Editing a minibinder against isocitrate dehydrogenase

The target sequence, from NADP-dependent isocitrate dehydrogenase: MLSIVPLMQGGGLFETGAGGSAPKHVEYFTQNNYLRWDSLGEFFALAASFEHLAQSANHPKAKVLADTLDAANGKYLENDRSPGRKFGTIDSRGSHIYLALYWAQALAEQTRDAQLAQVFAPVAAKLAAAEQQIVAEVIAVQQSPVDLGGYYMPDDTKAAATLRPSKTFNTILAQL

The starting binder, of 70 residues: QKKKVRFYVYFFDDDGDVVFKYLDDPFVGAAIRALLEDDDDDEEVLRELASSMASVLGPGYKVRIEVSDN

Predicted complex (target, then binder):
Amino acid sequence: MLSIVPLMQGGGLFETGAGGSAPKHVEYFTQNNYLRWDSLGEFFALAASFEHLAQSANHPKAKVLADTLDAANGKYLENDRSPGRKFGTIDSRGSHIYLALYWAQALAEQTRDAQLAQVFAPVAAKLAAAEQQIVAEVIAVQQSPVDLGGYYMPDDTKAAATLRPSKTFNTILAQL
Amino acid sequence: QKKKVRFYVYFFDDDGDVVFKYLDDPFVGAAIRALLEDDDDDEEVLRELASSMASVLGPGYKVRIEVSDN
């Protein structure tokens, strides 16, 4: 989830671009280690893509993925998991942890595809149990400047380490 | 055996240079991997998904989905 981060995109699908350029957003992030915008638009696009695949290819599993991601996106909005835009509140990385939790839960709870439920049920349970610890780990890195290894061509290893700072989250997702 | 699926989104500027890319996402990769285990034409499914997402995202976007052995 956190590896889909709009930081390098210059503000995501929902920003006009009129108020901020990609260089300023990256500079703010590297100086403050707080990611102010999210990738929710990209996850809406992904849900739409699974839906299209389900219809065009008559692909029932793609329909389950589309419906569960749509439900997760809805729960994200309903619970107001957007970045708080203040140090000590979740940033985009924290927002995406909740999206991962909600999508894993929707996949675990649906009964239309047993394989999807089996794959994601352990992750859903572990993320729910570790929620507070993961959020604390993500908040703890705030205000510690970071180096991405470059603006246009960041170092993939540095970017991954910076964008996925919770060891607990990373350990849970490694089982996927 | 468990194949690794890497999901990338790129945005290209007017000169065709990459402005940014998303890193692969283990969760999205796992979802796509589960999708492909029931499909006998993986390349067509991946191409359609990538093309559809790039279309929804808009001009300048390209999506790549890579599958490799672990």

The site is mostly helical. The binder's first helix lies against a nonpolar patch around target Trp103, Phe120 and Leu176. Its second helix follows the target helix bearing Glu42, Ala45, Leu46, Ser49 and Leu53, and its second strand meets the target's N-terminal segment. Nothing here is measured: all structures and effects on binding are computed predictions. Each step edits the parent sequence, meaning the best binder so far.

The first step, p.Leu35His/p.Leu49Val, is predicted to bind far worse. In the parent sequence, Leu35 of the first helix nestles among target His59, Lys61, Ala62 and Leu65, while Leu49 of the second meets target Ser49 and Phe50. The variant cannot be placed reliably, so its contacts are unknown. A polar ring and a shorter side chain plausibly loosen both helices at once.

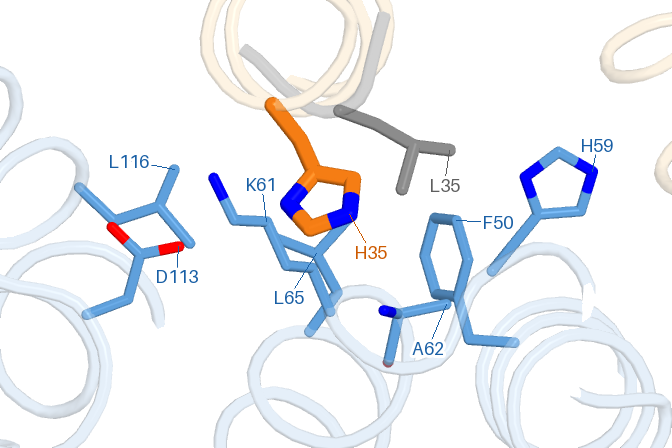
The p.Leu35His edit, with the old side chain gray, the new one orange, and target residues including His59, Lys61, Ala62 and Leu65 blue. These views use one predicted model apiece and draw its polar contacts as dashes; the description keeps to bonds found in a majority of the models.

Step 2, p.Ala30Leu/p.Glu48Leu, is disfavored by the calculation. Binder Leu30 touches target Phe120 and Leu176, as alanine already does. Binder Leu48 stays against target Leu53 but cannot make glutamate's hydrogen bond to target Ser56. The binder shifts, perhaps because of the added bulk or the missing bond.

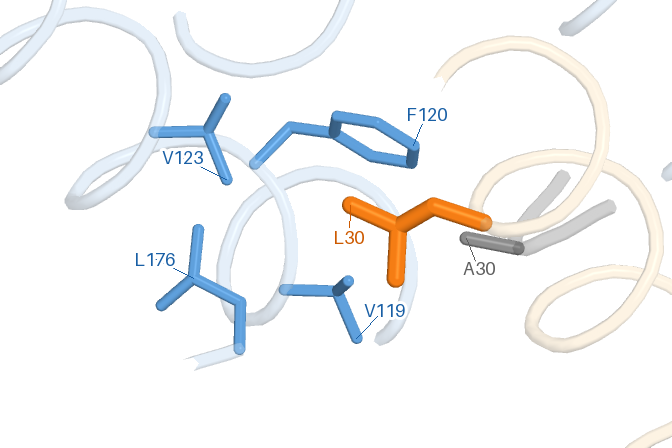
The p.Ala30Leu edit beside target Phe120, Val123 and Leu176.

Step 3, p.Tyr22Val/p.Pro26Leu, is predicted to weaken binding. Tyr22, on the binder's second strand, rests against target Ile4 and hydrogen-bonds to target Gln9 and Glu42. Valine lacks both the reach and the hydroxyl, and keeps none of these contacts. Binder Leu26 gains packing against target Leu173, apparently too little to compensate.

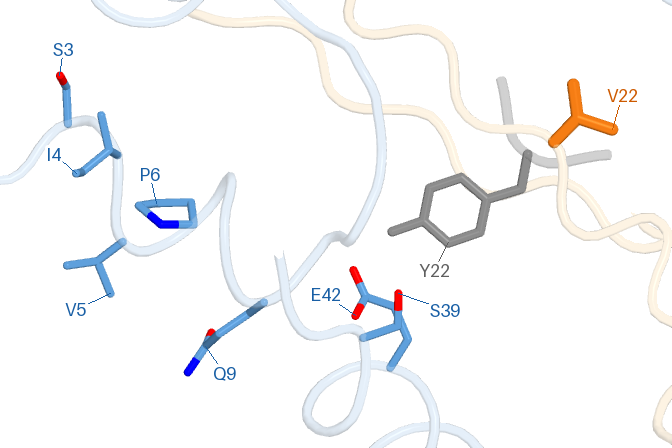
The p.Tyr22Val edit with target Ile4, Gln9 and Glu42.

With p.Tyr22Asp/p.Asp25Ala, step 4 is expected to give a weaker binder. Binder Asp22 only grazes target Met8, and Ala25, in the following loop, gives up a hydrogen bond to the backbone of target Met1. Both replacements of Tyr22 suggest that it helps hold this pose, although neither is tested alone.

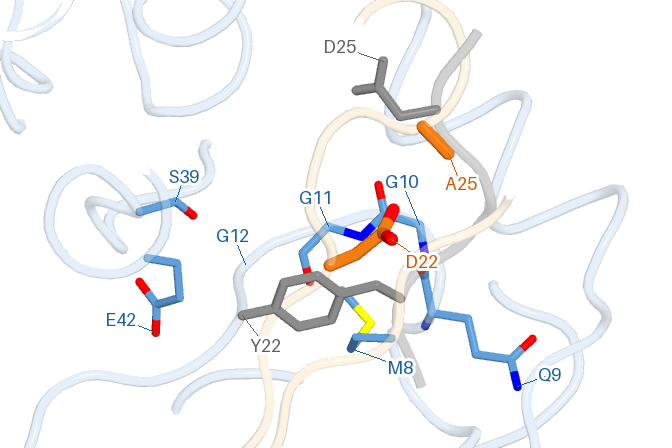
The p.Tyr22Asp/p.Asp25Ala edits near target Met8, Gln9 and Glu42.

Step 5, p.Leu23Asn/p.Leu35Asn, is strongly disfavored by the calculation. Binder Leu23 pairs its backbone with target Ser3 and lies against target Asp156, Ala159 and Ala160. No trustworthy arrangement emerges for the variant. As in the first step, a large loss accompanies a polar residue at binder position 35, which suggests a need for nonpolar packing there.

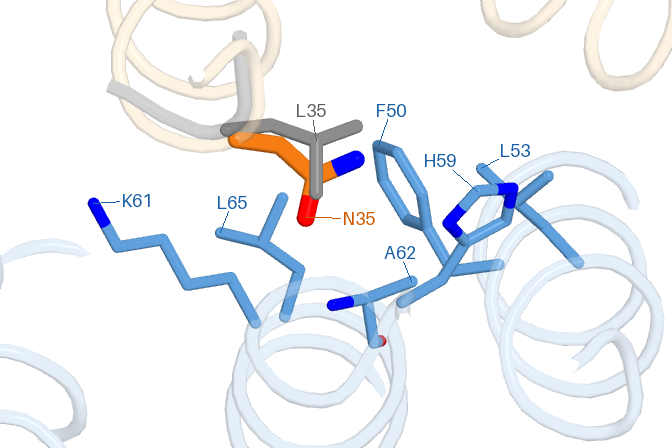
The p.Leu35Asn edit among target His59, Lys61, Ala62 and Leu65.

In step 6, p.Val28Asn/p.Glu48Met is predicted to bind worse. Val28, on the binder's first helix, sits against target Leu46, whereas asparagine only brushes target Phe43, Leu46 and Trp103. An amide probably suits these oily surroundings poorly. Binder Met48 stretches along target Leu53, Ser56 and Ala57 but forfeits the hydrogen bond to that serine.

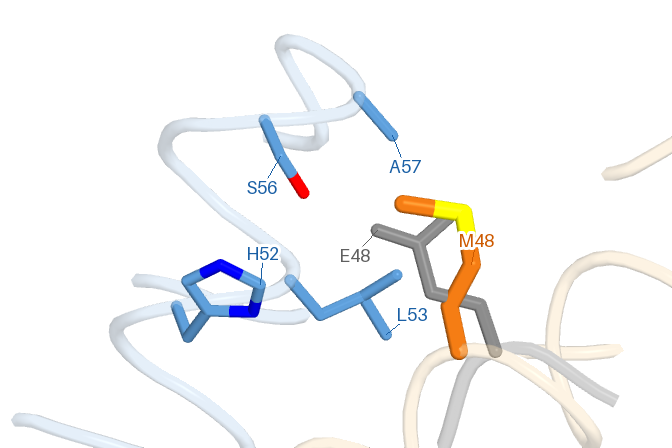
The p.Glu48Met edit beside target Leu53, Ser56 and Ala57.

Step 7, p.Lys2Leu/p.Val19Phe, is predicted to weaken binding. Binder Lys2 hydrogen-bonds to the backbone of target Gln175 and Leu176, which a leucine side chain cannot do. On the binder's second strand, Val19 skims target Met8, and phenylalanine finds no lasting partner. The lost hold on the target's C-terminus seems the likelier cost.

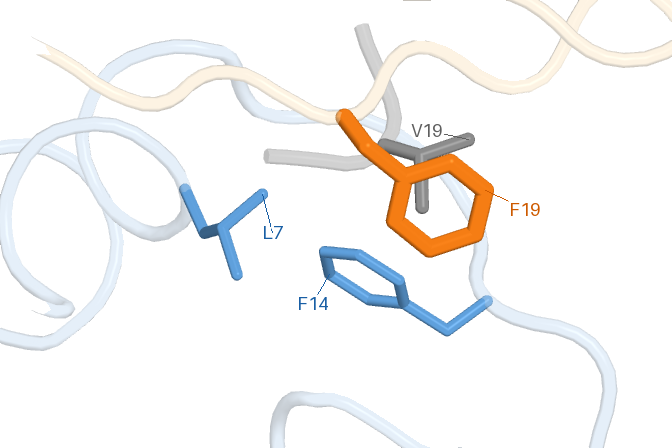
The p.Val19Phe edit near target Leu7 and Phe14, with the old binder laid onto the new pose.

The variant in step 8, p.Asp25Asn/p.Leu57Ile, is expected to be a weaker binder. Binder Asn25 exchanges the bond to target Met1 for contact with target Gly10. On the binder's second helix, Ile57 loses leucine's packing against target Glu42 and Ala45. Branching nearer the backbone may fit less well, but the whole binder also moves.

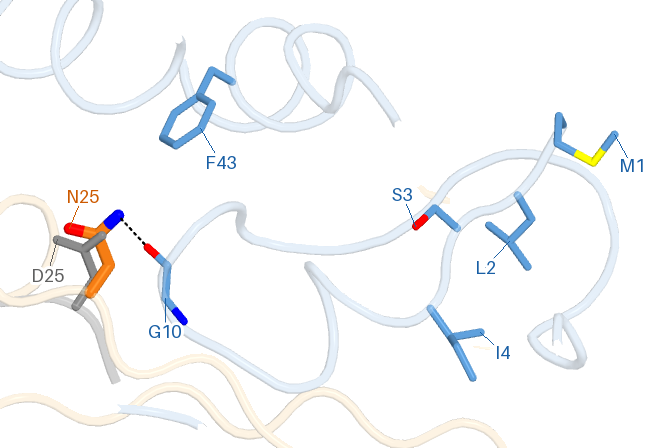
The p.Asp25Asn edit with target Met1, Ser3 and Gly10.

Step 9, p.Glu37Ala/p.Met53Gln, is disfavored by the calculation. Binder Ala37 loses a hydrogen bond to target Gln115. Binder Gln53 gains one to target Ser49 and still touches target Ala45, but abandons methionine's contacts with target Glu42 and Leu46. The new polar contact seems not to repay these losses.

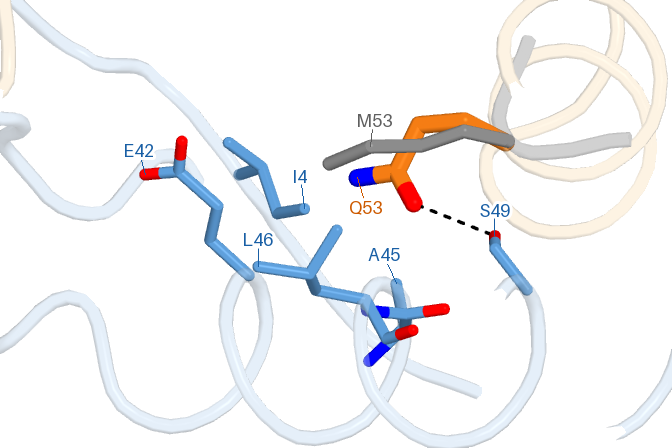
The p.Met53Gln edit facing target Glu42, Ala45, Leu46 and Ser49.

Step 10, p.Phe11Arg/p.Phe27Met, is predicted to bind better. Binder position 11 has no stable target contact before or after. Binder Met27 occupies phenylalanine's pocket among target Ala100, Trp103, Ala104 and Phe120, without reaching target Leu107. Elsewhere, binder Lys21 gains a salt bridge to target Glu42, binder Asp25 a hydrogen bond to target His96, and binder Val28 contact with target Trp103. Flexible methionine may let the helix settle better, though its effect is not isolated. Both edits enter the parent sequence, the first to be kept.

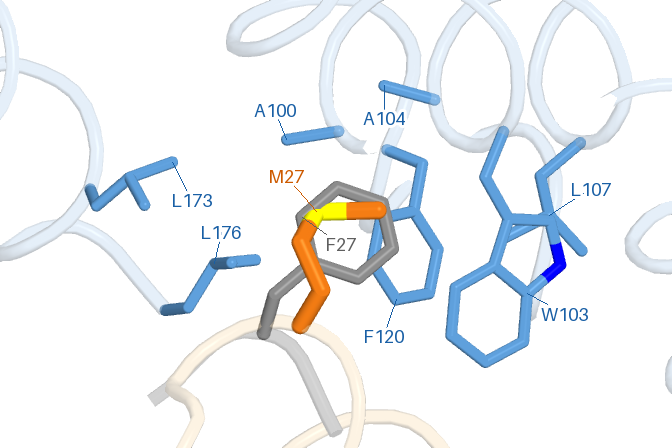
The p.Phe27Met edit among target Ala100, Trp103, Ala104 and Phe120.

In step 11, p.Asp17Glu/p.Asp25Tyr is predicted to weaken binding. Binder position 17 loses only a faint contact with target Ala18. Binder Tyr25 leans on target Phe43 and His96 in place of the hydrogen bond to that histidine. The ring may displace the binder, whose Val28 leaves target Trp103 and whose Ser52 loses a hydrogen bond to target His52.

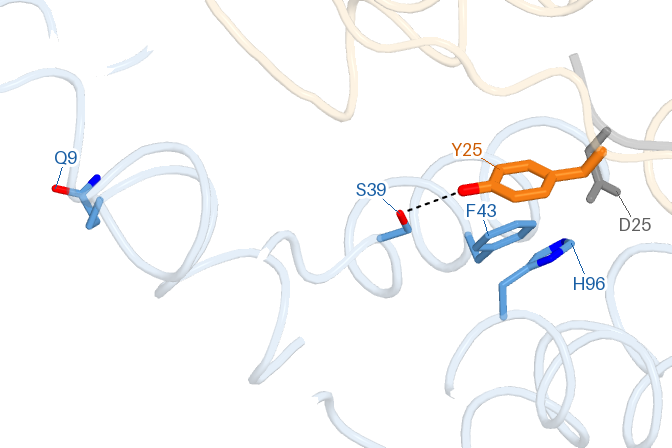
The p.Asp25Tyr edit beside target Phe43 and His96.

Step 12, p.Phe20Tyr/p.Lys21Glu, is predicted to bind about as well as the parent sequence, which is retained. Either ring at binder position 20 makes only glancing contact. Binder Glu21 replaces the salt bridge to target Glu42 with neighboring negative charges. That would ordinarily be costly, and the contacts do not explain the tolerance.

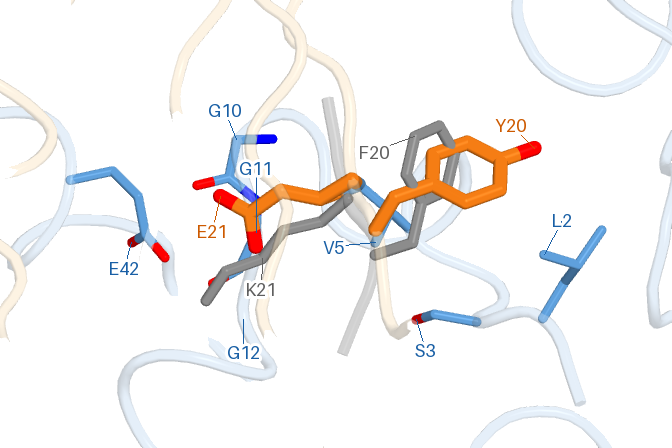
The p.Phe20Tyr/p.Lys21Glu edits with target Ser3, Val5 and Glu42.

Step 13, p.Asp39Val/p.Met53Tyr, is favored by the calculation. In the binder's loop, Val39 settles against target His59, which aspartate scarcely reaches in the parent sequence. Binder Tyr53 keeps the backbone hydrogen bond to target Ser49, lies across target Ala45, Leu46 and Ser49, and adds a hydrogen bond to the backbone of target Glu42. A ring tipped with a hydroxyl plausibly suits this surface by supplying packing and polarity together. Binder Arg33 also gains a bond to the backbone of target Leu176, while binder Leu35 loses some packing. Both edits are carried forward, with their separate contributions unknown.

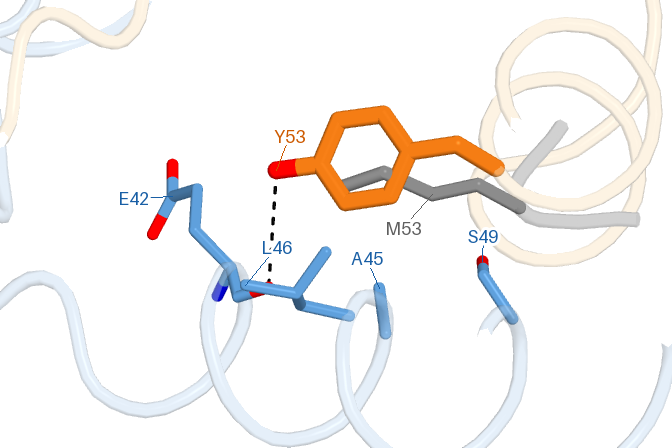
The p.Met53Tyr edit facing target Glu42, Ala45, Leu46 and Ser49.

In step 14, p.Arg33Phe/p.Val56Tyr leaves predicted binding about the same and is not kept. Binder Phe33 loses the bond to target Leu176. Binder Tyr56 covers target Ala45 and Ala48, as valine does, and extends to target Ser49. The loss and gain may cancel, or both may matter little.

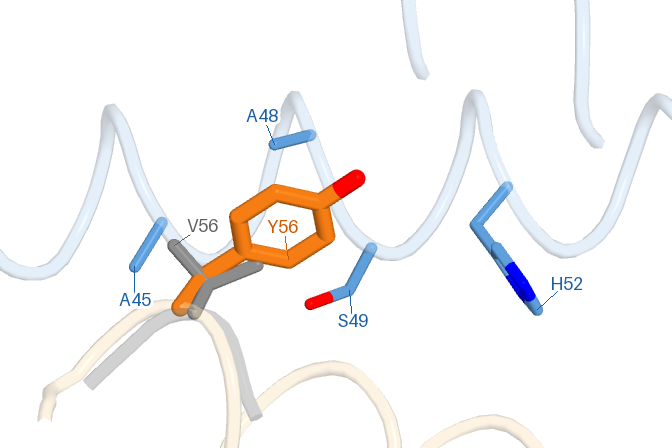
The p.Val56Tyr edit beside target Ala45, Ala48 and Ser49.

Step 15, p.Val45Pro/p.Tyr53Trp, is expected to give a much weaker binder. Binder Trp53 preserves most of tyrosine's contacts, while binder Pro45 largely withdraws from target Leu53. Binder Phe7 and Ile32 also lose target Leu46 and Phe50, respectively. Proline, which lacks a backbone amide hydrogen, may disturb the second helix, or the larger indole may push its neighbors away.

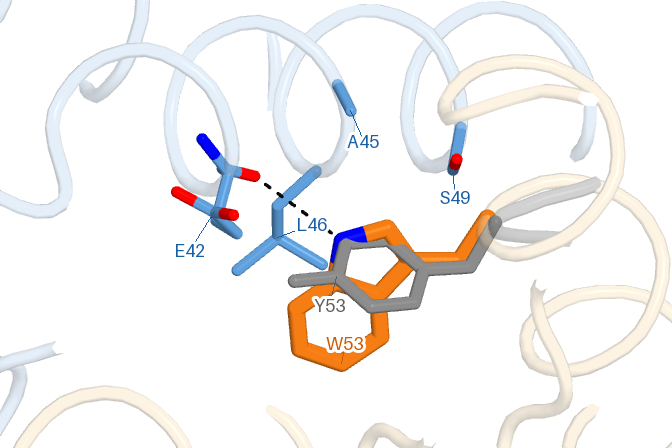
The p.Tyr53Trp edit with target Glu42, Ala45, Leu46 and Ser49.

Step 16, p.Pro26Gly/p.Tyr53Asp, is predicted to bind worse. Binder Gly26 gives up most of proline's contact with target Leu173 and may loosen the start of the first helix. Binder Asp53 hydrogen-bonds to target Ser49 and the backbone of target Leu46 but covers less of that helix. As with glutamine, polar bonds appear a poor substitute for packing here.

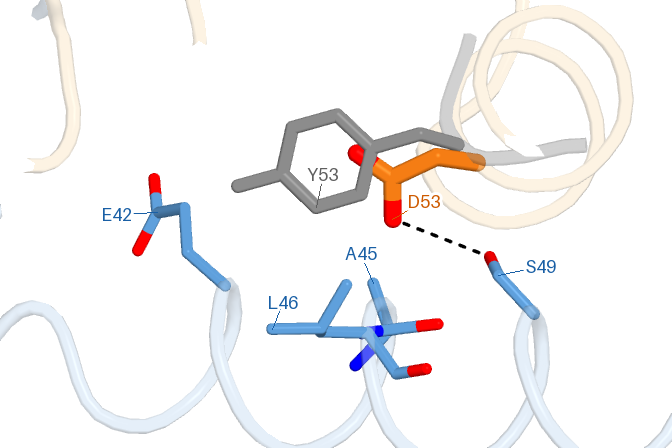
The p.Tyr53Asp edit facing target Glu42, Ala45, Leu46 and Ser49.

Step 17, p.Leu23Lys/p.Val56Phe, is neither favored nor disfavored by the calculation. Binder Leu23 is by now only loosely engaged, and lysine reaches target Met8 and forms a salt bridge with target Glu42. Binder Phe56 adds contact with target Ser49. However, binder Arg6 loses its salt bridge to target Asp156, possibly offsetting these gains. The parent sequence stands.

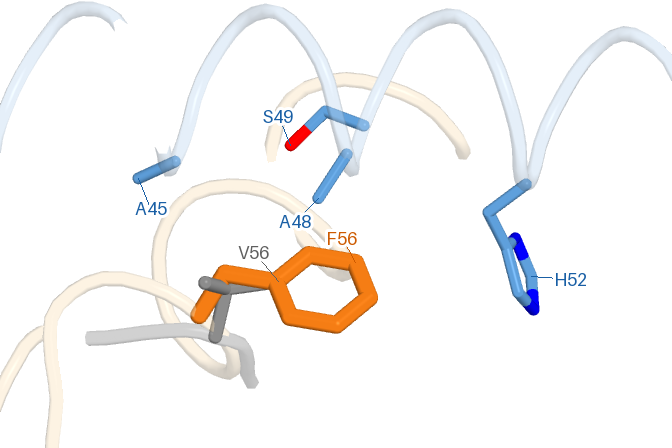
The p.Val56Phe edit beside target Ala45, Ala48 and Ser49.

In step 18, p.Leu23Ile/p.Glu48Met is predicted to bind about equally well and is not kept. Binder Ile23 meets target Leu7, and binder Met48 adds target Ala57 to its contact with target Leu53, while binder Val28 slips off target Trp103. Tolerance of Met48 points to Asn28 as the liability in step 6, although the parent sequence and accompanying edit differ.

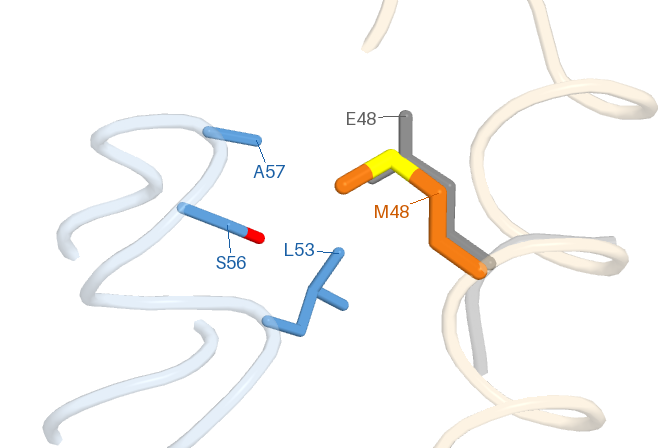
The p.Glu48Met edit with target Leu53, Ser56 and Ala57.

The best design is that of step 13, which carries p.Phe11Arg/p.Phe27Met/p.Asp39Val/p.Met53Tyr and is predicted, with a confidently modelled interface, to bind far better than the start.

Its sequence: QKKKVRFYVYRFDDDGDVVFKYLDDPMVGAAIRALLEDVDDDEEVLRELASSYASVLGPGYKVRIEVSDN

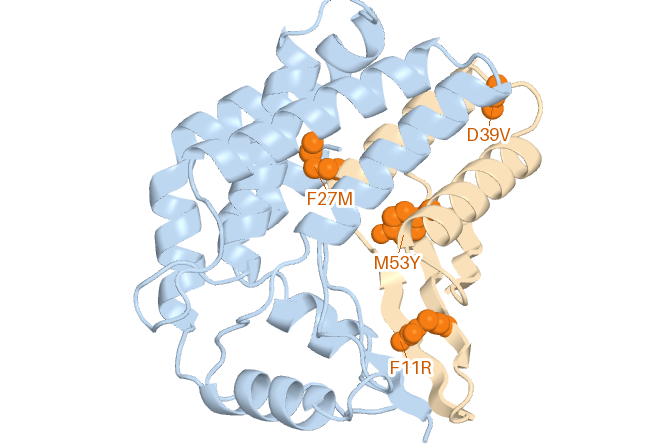
The final complex, with the target pale blue, the binder pale orange and the side chains that differ from the start as orange spheres.

For this target, the predictions favor two closely packed helices with polar contacts at their edges, though paired edits make each assignment an inference. On the binder's first helix, they favor flexible, nonpolar Met27 in the pocket by target Trp103 and Phe120, compact Val28 and Ala30 beside it, and Leu35 against target Lys61 and Ala62. Nonpolar Val39 in the binder's next loop meets target His59. On the binder's second helix, they favor Leu49 against target Phe50, and Tyr53, which combines packing with a hydrogen bond to the target backbone. Binder Lys2 supplies a hydrogen-bond donor to the target's C-terminus, and the binder's second strand pairs with target Ser3 and Val5.

Extra contacts at binder positions 23, 48 and 56 bring no clear predicted gain. The changes to avoid are those found in disfavored binders: polar residues at 28 or 35, glutamine or aspartate at 53, added bulk at 25 or 30, and proline at 45 together with tryptophan at 53. Replacing binder Lys2 or Tyr22 is also disfavored in the starting design, although Tyr22 makes no steady contact in the final one.